A minibinder against a DUF7344 domain from Halovivax

A methionine on a helix of the target, a DUF7344 domain-containing protein from Halovivax, lies where two helices of an 89-residue minibinder meet its surface. Every structure and binding effect described here is computed, and none is measured.

Target sequence: MEWHRFETTLARQQFAGDESIPSDVFDILSSEDARYTVYALAHDPDQTLSQLADFVVGFTAMRSGTITTPADHENVRIRLHHAVLPKLDAAGYVTYDRSSRTIEAAPRHDTVNAALGLAR

Starting binder: MRRRLSLEEKRRSYERSVENVVRYIAGLVRSGEISEEEAERRLEKLAEYRVLFLAFMEGRPASREYVREEGRRTYSARLIRRLERALRR

Modelled complex:
């Protein structure tokens, strides 16, 4: 499955010291929110913050076996808006417009996804 | 140490979370925070995410086109009916 292969590839790159993937990408993708974000953008590279949060909440619930609440949805939005998306933006992976709350793929998005074997 | 969840437990948890997202979106419509049109767009996307989740759980690849078409065909109408019920209260 694509997500399993993504995590396996990332672990190998980190362990093998592959210079084709910058070390800041490994740091960013160490968080589950960031990994779910990358997976979602690989399938739909143009989203709003709200659409992305709808996705991330579902995967978080799946992994933990919990049932999400409106508070969980707002917590995900807060983490994406204040931490995850700014870090991905600074790394050149996305362009996040804070005023319109929209996300677009940036040049590094396609290159990193191809290197990690994610489907577009 | 985290307990390993069964596939069925993960699926049930995900389905319940989708229901809660629908109710959350309905609340935004009732408060006037978003329009019904915006709610429908989010539900269409949520239906696509559900297809993507099921493909992930089954270990199948899912193309972007398949996800979009299957979401539209099989899941979005169900979520829209849930929105309509939630808006009536």
């Amino acid at each position: 499955m694509e997500w399993h292969r993504f995590e396996t590839t990332l672990a190998r790159q980190q362990f093998a010291g592959d210079e084709s993937i910058p070390s800041d990408v490994f740091d960013i993708l160490s968080s589950e929110d960031a990994r779910y974000t990358v997976y979602a953008l690989a399938h739909d590279p143009d989203q709003t913050l709200s659409q992305l949060a709808d996705f991330v909440v579902g995967f978080t619930a799946m992994r933990s076996g919990t049932i999400t609440t409106p508070a969980d949805h707002e917590n995900v939005r807060i983490r994406l808006h204040h931490a995850v998306l700014p870090k991905l933006d600074a790394a050149g992976y996305v362009t996040y417009d804070r005023s319109s709350r929209t996300i677009e793929a940036a040049p590094r998005h396609d290159t990193v996804n191809a290197a990690l074997g994610l489907a577009r | 140490m985290r307990r390993r969840l069964s596939l069925e437990e993960k699926r049930r948890s995900y389905e319940r979370s989708v229901e809660n997202v629908v109710r959350y979106i309905a609340g935004l419509v009732r408060s006037g925070e978003i329009s019904e049109e915006e709610a429908e767009r989010r539900l269409e996307k949520l239906a696509e995410y559900r297809v993507l989740f099921l493909a992930f759980m089954e270990g199948r690849p899912a193309s972007r086109e398949y996800v979009r078409e299957e979401g539209r065909r099989t899941y979005s109408a169900r979520l829209i009916r849930r929105l309509e019920r939630a808006l009536r209260r």

That methionine is M62. Each step makes one change to the current lead, initially the starting binder, and is compared with that lead. Changed residues belong to the binder, and the partners they touch belong to the target.

Step 1. R42→L alters a helix 2 arginine that rests on S50 and forms a salt bridge with D54. The variant ranks worse and is dropped. No reliable pose emerges, probably because leucine cannot pair with the aspartate's charge.

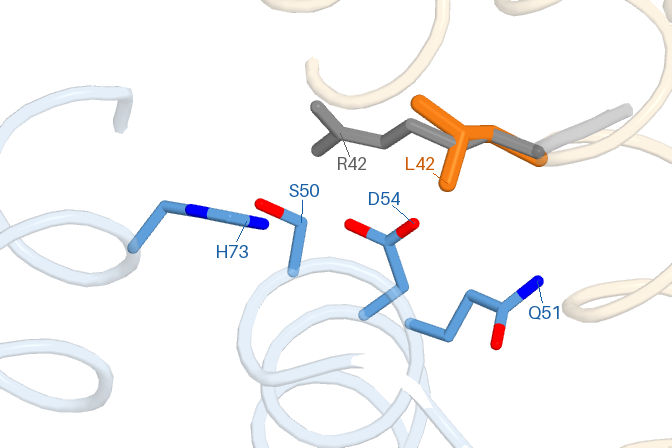
R42→L laid onto the earlier pose near target S50 and D54, with the old side chain gray, the new one orange and target residues blue. Throughout, dashed lines are the polar contacts of just the one model drawn; only those that persist from model to model count as bonds in the text.

Step 2. K45→R replaces a helix 2 lysine that pairs with D44 and lies against Q51. Predicted affinity falls, so lysine stays. The binder's placement becomes uncertain although the charge is preserved, which suggests that the broader guanidinium group fits poorly here.

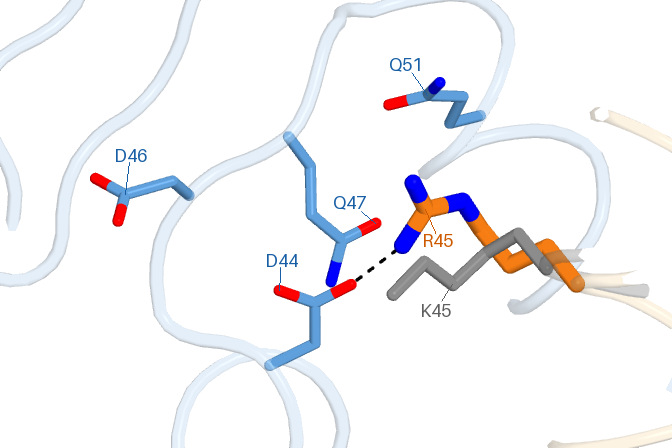
K45→R with target D44, D46, Q47 and Q51.

Step 3. R42→Y puts an aromatic ring in place of the arginine that contacts S50 and D54. It underperforms in silico and is discarded. Again there is no trustworthy pose; a hydroxyl can donate a hydrogen bond, but apparently cannot stand in for a positive charge.

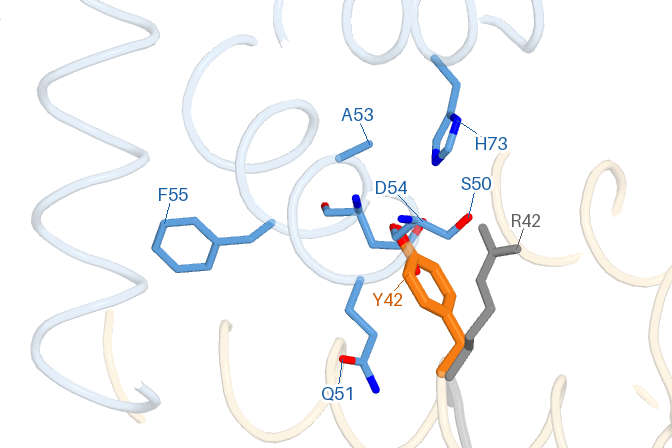
R42→Y laid onto the earlier pose, near target S50, D54 and H73.

Step 4. V21→I lengthens a helix 1 side chain that sits against D54. This design ranks better and becomes the current lead. I21 reaches V57, while binder L52 loses touch with F55. The added carbon likely helps by finding a nonpolar partner.

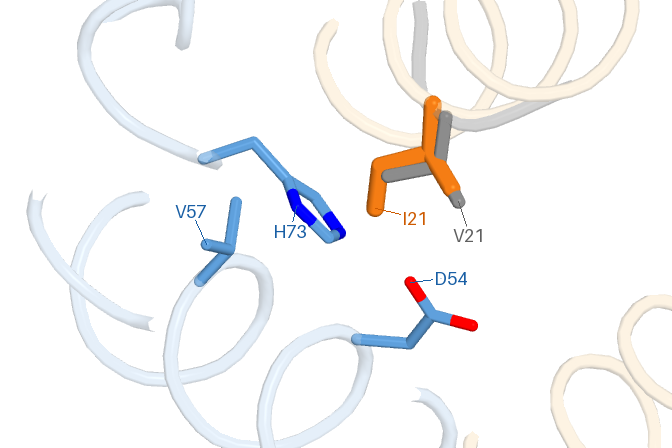
V21→I with target D54, V57 and H73.

Step 5. N20→D concerns a helix 1 asparagine that hydrogen bonds to the backbone of T68, in a target loop. Predicted affinity falls sharply, and asparagine is retained. The complex has no dependable arrangement. Aspartate is similar in shape but lacks the amide donor, so it may set a negative charge against a backbone carbonyl.

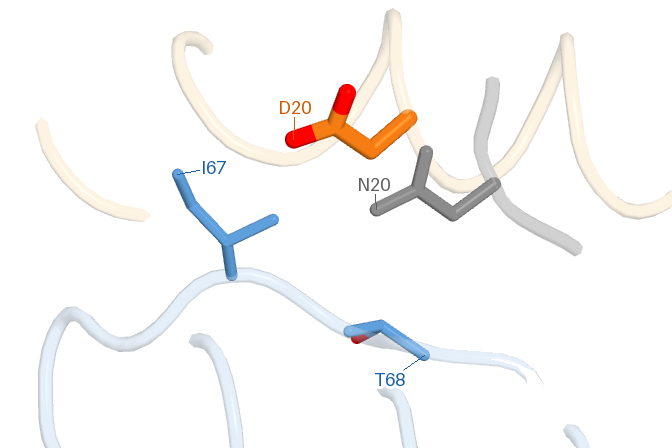
N20→D with target I67 and T68.

Step 6. V67→I enlarges a helix 3 valine that leans on H43. The ranking is about the same, and the lead stands. The isoleucine only grazes H43, and binder S17 no longer rests on T68, so the extra bulk seems to find nothing to fill.

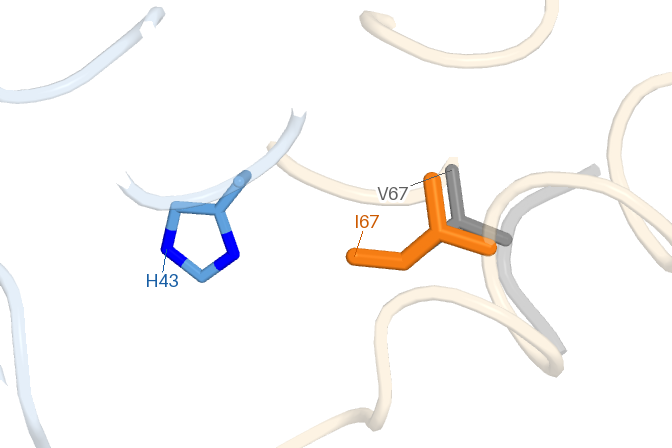
Binder V67→I with target H43.

Step 7. F56→Y adds a hydroxyl to a helix 2 ring that contacts W3, F59 and M62. The variant outperforms the current lead in silico and replaces it. Y56 keeps W3 and M62 but leaves F59; binder S13 loses its hydrogen bond to the T66 backbone, and S17 its packing on T68. These contacts do not explain the gain.

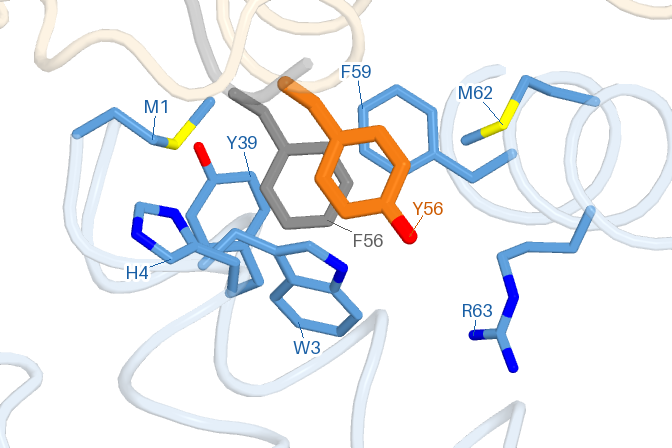
F56→Y with target residues including W3, F59 and M62.

Step 8. L52→W swaps a helix 2 leucine lying against Y39 and H43 for the largest side chain. It ranks far worse, and leucine stays. The prediction settles on no convincing pose, plausibly because the indole is too big for this space.

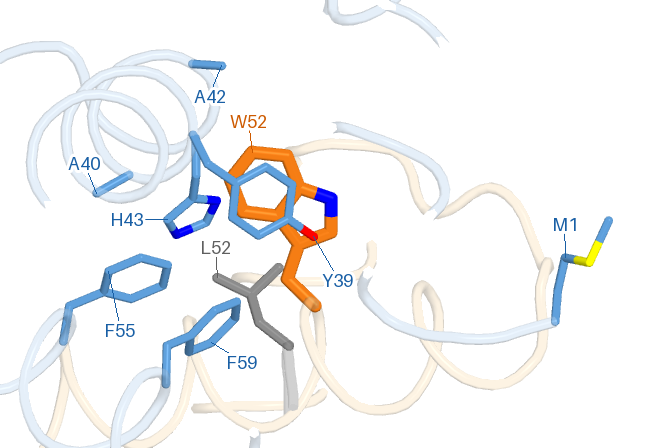
L52→W with target residues including Y39, H43 and F55.

Step 9. R42→Y is tried again, now with I21 and Y56 present, where the arginine still touches S50 and pairs with D54. Predicted affinity drops steeply, and the change is rejected. The pose is once more uncertain. Every replacement here removes the positive charge, pointing to the salt bridge as an anchor.

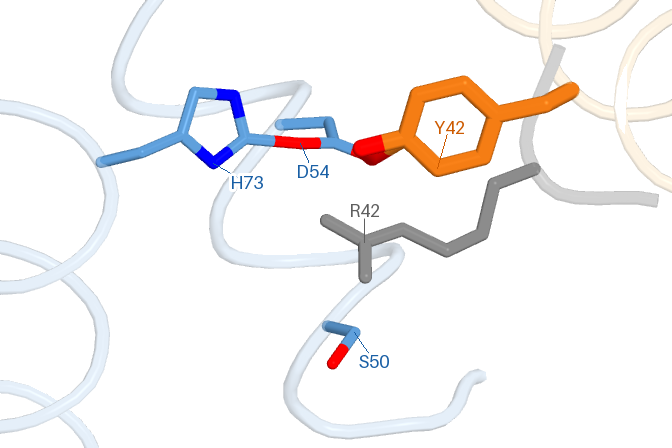
R42→Y with target S50, D54 and H73.

Step 10. F53→V shrinks a helix 2 residue that presses on F59 and M62. The design ranks far better and takes over as the current lead. V53 keeps both partners and adds F55. Binder S17 gains packing and a backbone hydrogen bond with T68, and binder Y49 reaches A40. Contacts gained so widely suggest that the bulky ring had kept the helices from seating closely.

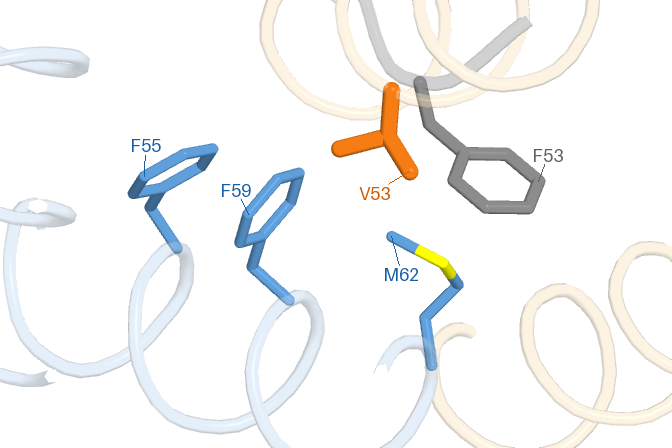
F53→V with target F55, F59 and M62.

Step 11. N20→Q extends the amide that bonds to the T68 backbone. Predicted affinity is essentially unchanged, so N20 remains. Q20 merely brushes I67 and T68. Binder S17 trades its backbone hydrogen bond to T68 for a bond to the T66 backbone, and binder I21 meets T68. These adjustments may compensate, and a neutral amide is evidently easier to accommodate than aspartate.

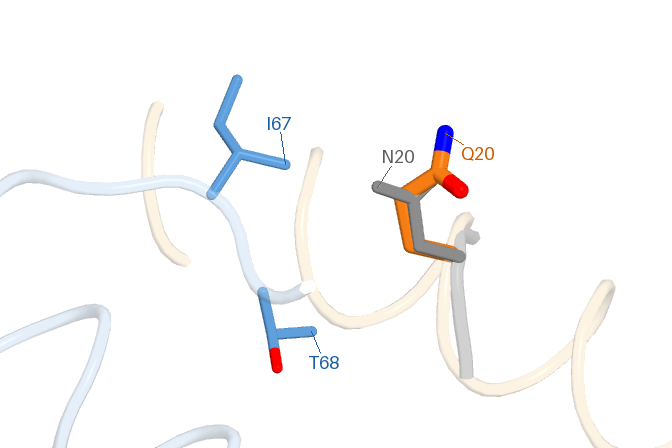
N20→Q with target I67 and T68.

Step 12. A62→K puts a charge on a binder loop residue that hardly reaches M1. The variant ranks level with the lead and is not kept. K62 has no lasting partner, as might be expected at the rim. Binder P61 gains M1 and binder R68 pairs with D44, while binder R64 loses its bond to the A42 backbone.

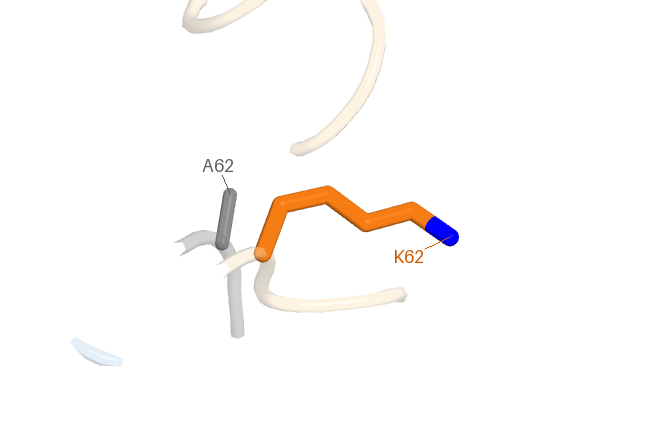
Binder A62→K, with no target residue close enough to draw.

Step 13. E48→K reverses the charge of a helix 2 glutamate that hydrogen bonds to H43 and sits near the like-charged D44. Performance in silico is comparable, and E48 stays. K48 forms a salt bridge with D44, and binder K45 and Y49 gain contacts around D44, D46 and Q47. However, Y49 leaves A40 and H43, and binder R64 loses its bond to the H43 backbone. Gains and losses appear to cancel.

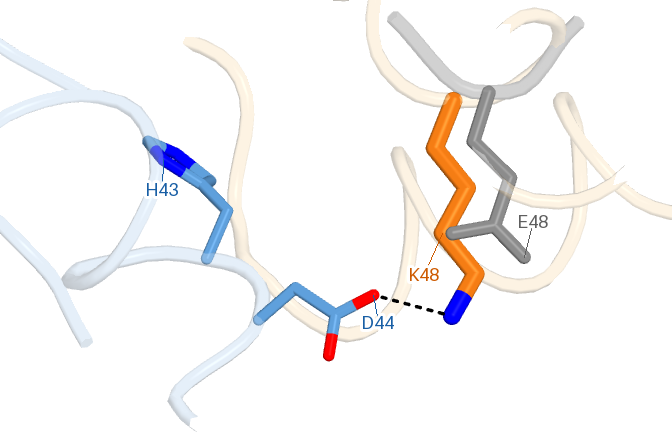
E48→K with target H43 and D44.

Step 14. Y24→F removes the hydroxyl from a helix 1 tyrosine that lies on P70 and H73 and hydrogen bonds to E74. The ranking holds steady, and the lead keeps tyrosine. F24 preserves the packing without the bond, implying that the hydroxyl contributes little.

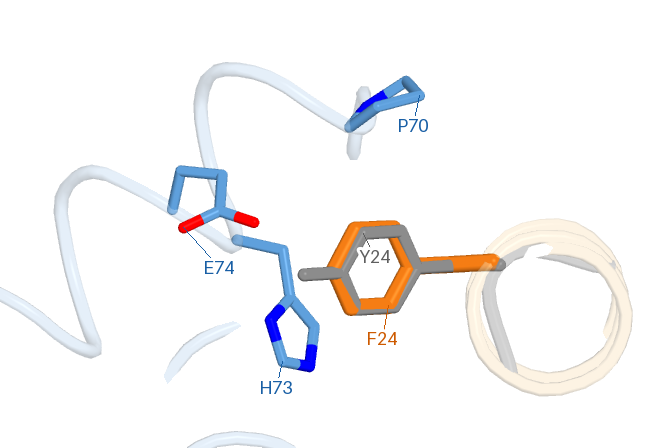
Y24→F with target P70, H73 and E74.

Step 15. Y56→W enlarges a ring that, in the current lead, contacts W3, F59 and M62 and hydrogen bonds to E7. Predicted affinity stays about the same, and tyrosine is retained. The tryptophan gives up E7 but adds packing on H4 and R63 and a backbone hydrogen bond with H4. The site seems roomy, though a wider contact brings no net benefit.

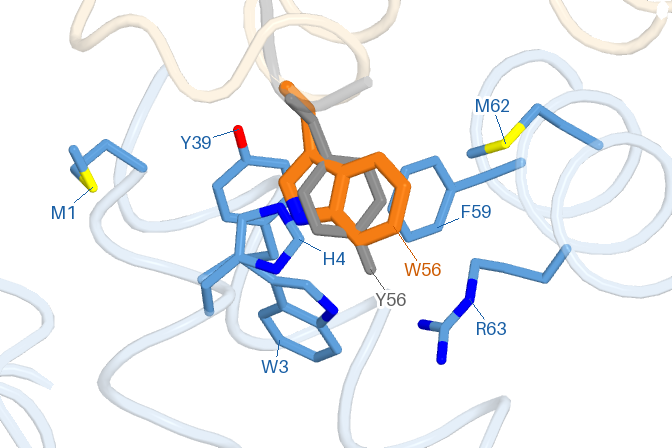
Y56→W with target residues including W3, H4, F59, M62 and R63.

Step 16. Y56→F restores the original ring at the position touching W3, E7, F59 and M62. It ranks about equally, leaving the lead as it is. F56 loses the E7 bond and adds R63, while binder K10 meets M62. The advantage of tyrosine in step 7 may therefore depend on context, since it is not evident with V53 present.

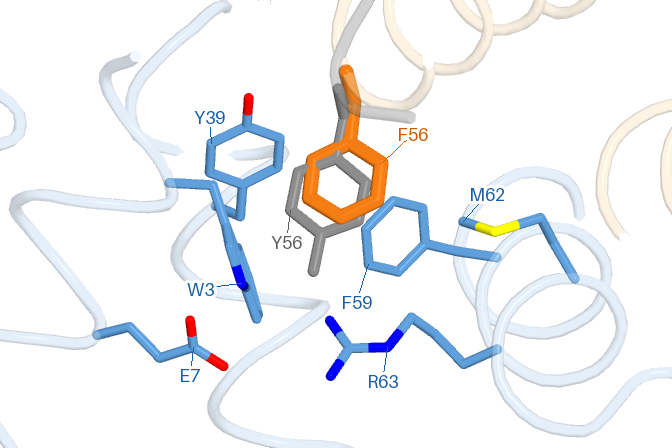
Y56→F with target residues including W3, E7, F59, M62 and R63.

Step 17. Y14→L replaces a helix 1 ring that covers G58 and M62. The variant underperforms badly in silico and is set aside. L14 holds only M62; binder S17 loses its backbone hydrogen bond to T68, and binder I21 loses V57. Glycine leaves a flat patch on a helix, and a ring spanning it probably steadies much of binder helix 1.

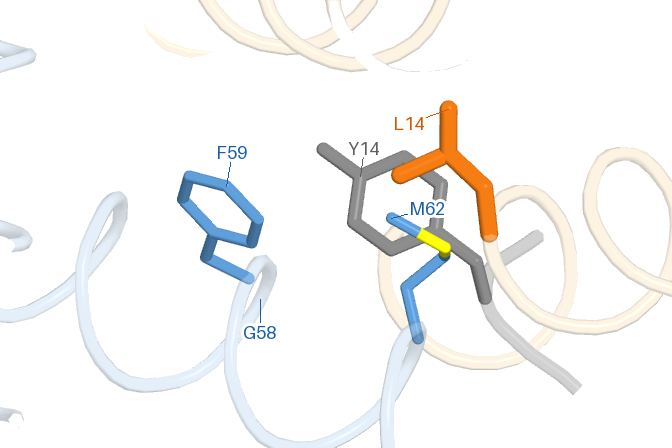
Y14→L with target G58, F59 and M62.

The best design overall is that of step 10, carrying V21→I + F53→V + F56→Y. It ranks far better than the start, and its interface is predicted with confidence.

Final binder: MRRRLSLEEKRRSYERSVENIVRYIAGLVRSGEISEEEAERRLEKLAEYRVLVLAYMEGRPASREYVREEGRRTYSARLIRRLERALRR

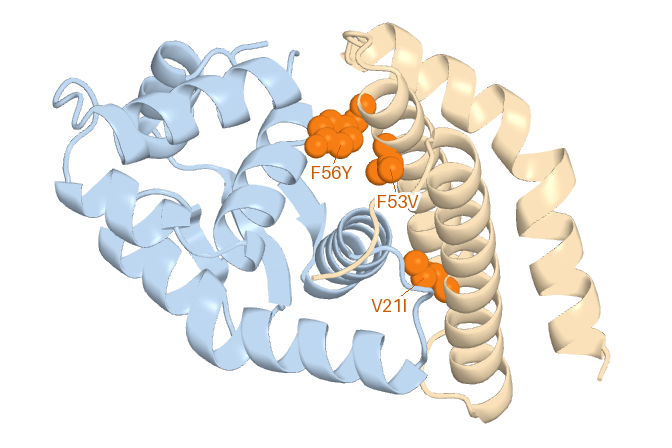
The final complex, with the target pale blue, the binder pale orange and the side chains that differ from the start as orange spheres.

The predictions favor close, well-sized packing along the target helix bearing F55, V57, G58, F59 and M62. On the binder, that means a broad ring at 14, isoleucine at 21 and a compact valine at 53. Position 56 accepts phenylalanine, tyrosine or tryptophan against W3 and M62 once V53 is present, and the ring at 24 works with or without its hydroxyl.

Around this core, they favor arginine at binder 42 for target D54, lysine at 45 for target D44, a neutral amide at 20 beside target T68, and leucine at 52 against target Y39 and H43. The changes tried at binder 48, 62 and 67 make little difference. The choices to avoid in these models are an uncharged residue at 42, arginine at 45, aspartate at 20, leucine at 14, and oversized rings at 52 or 53.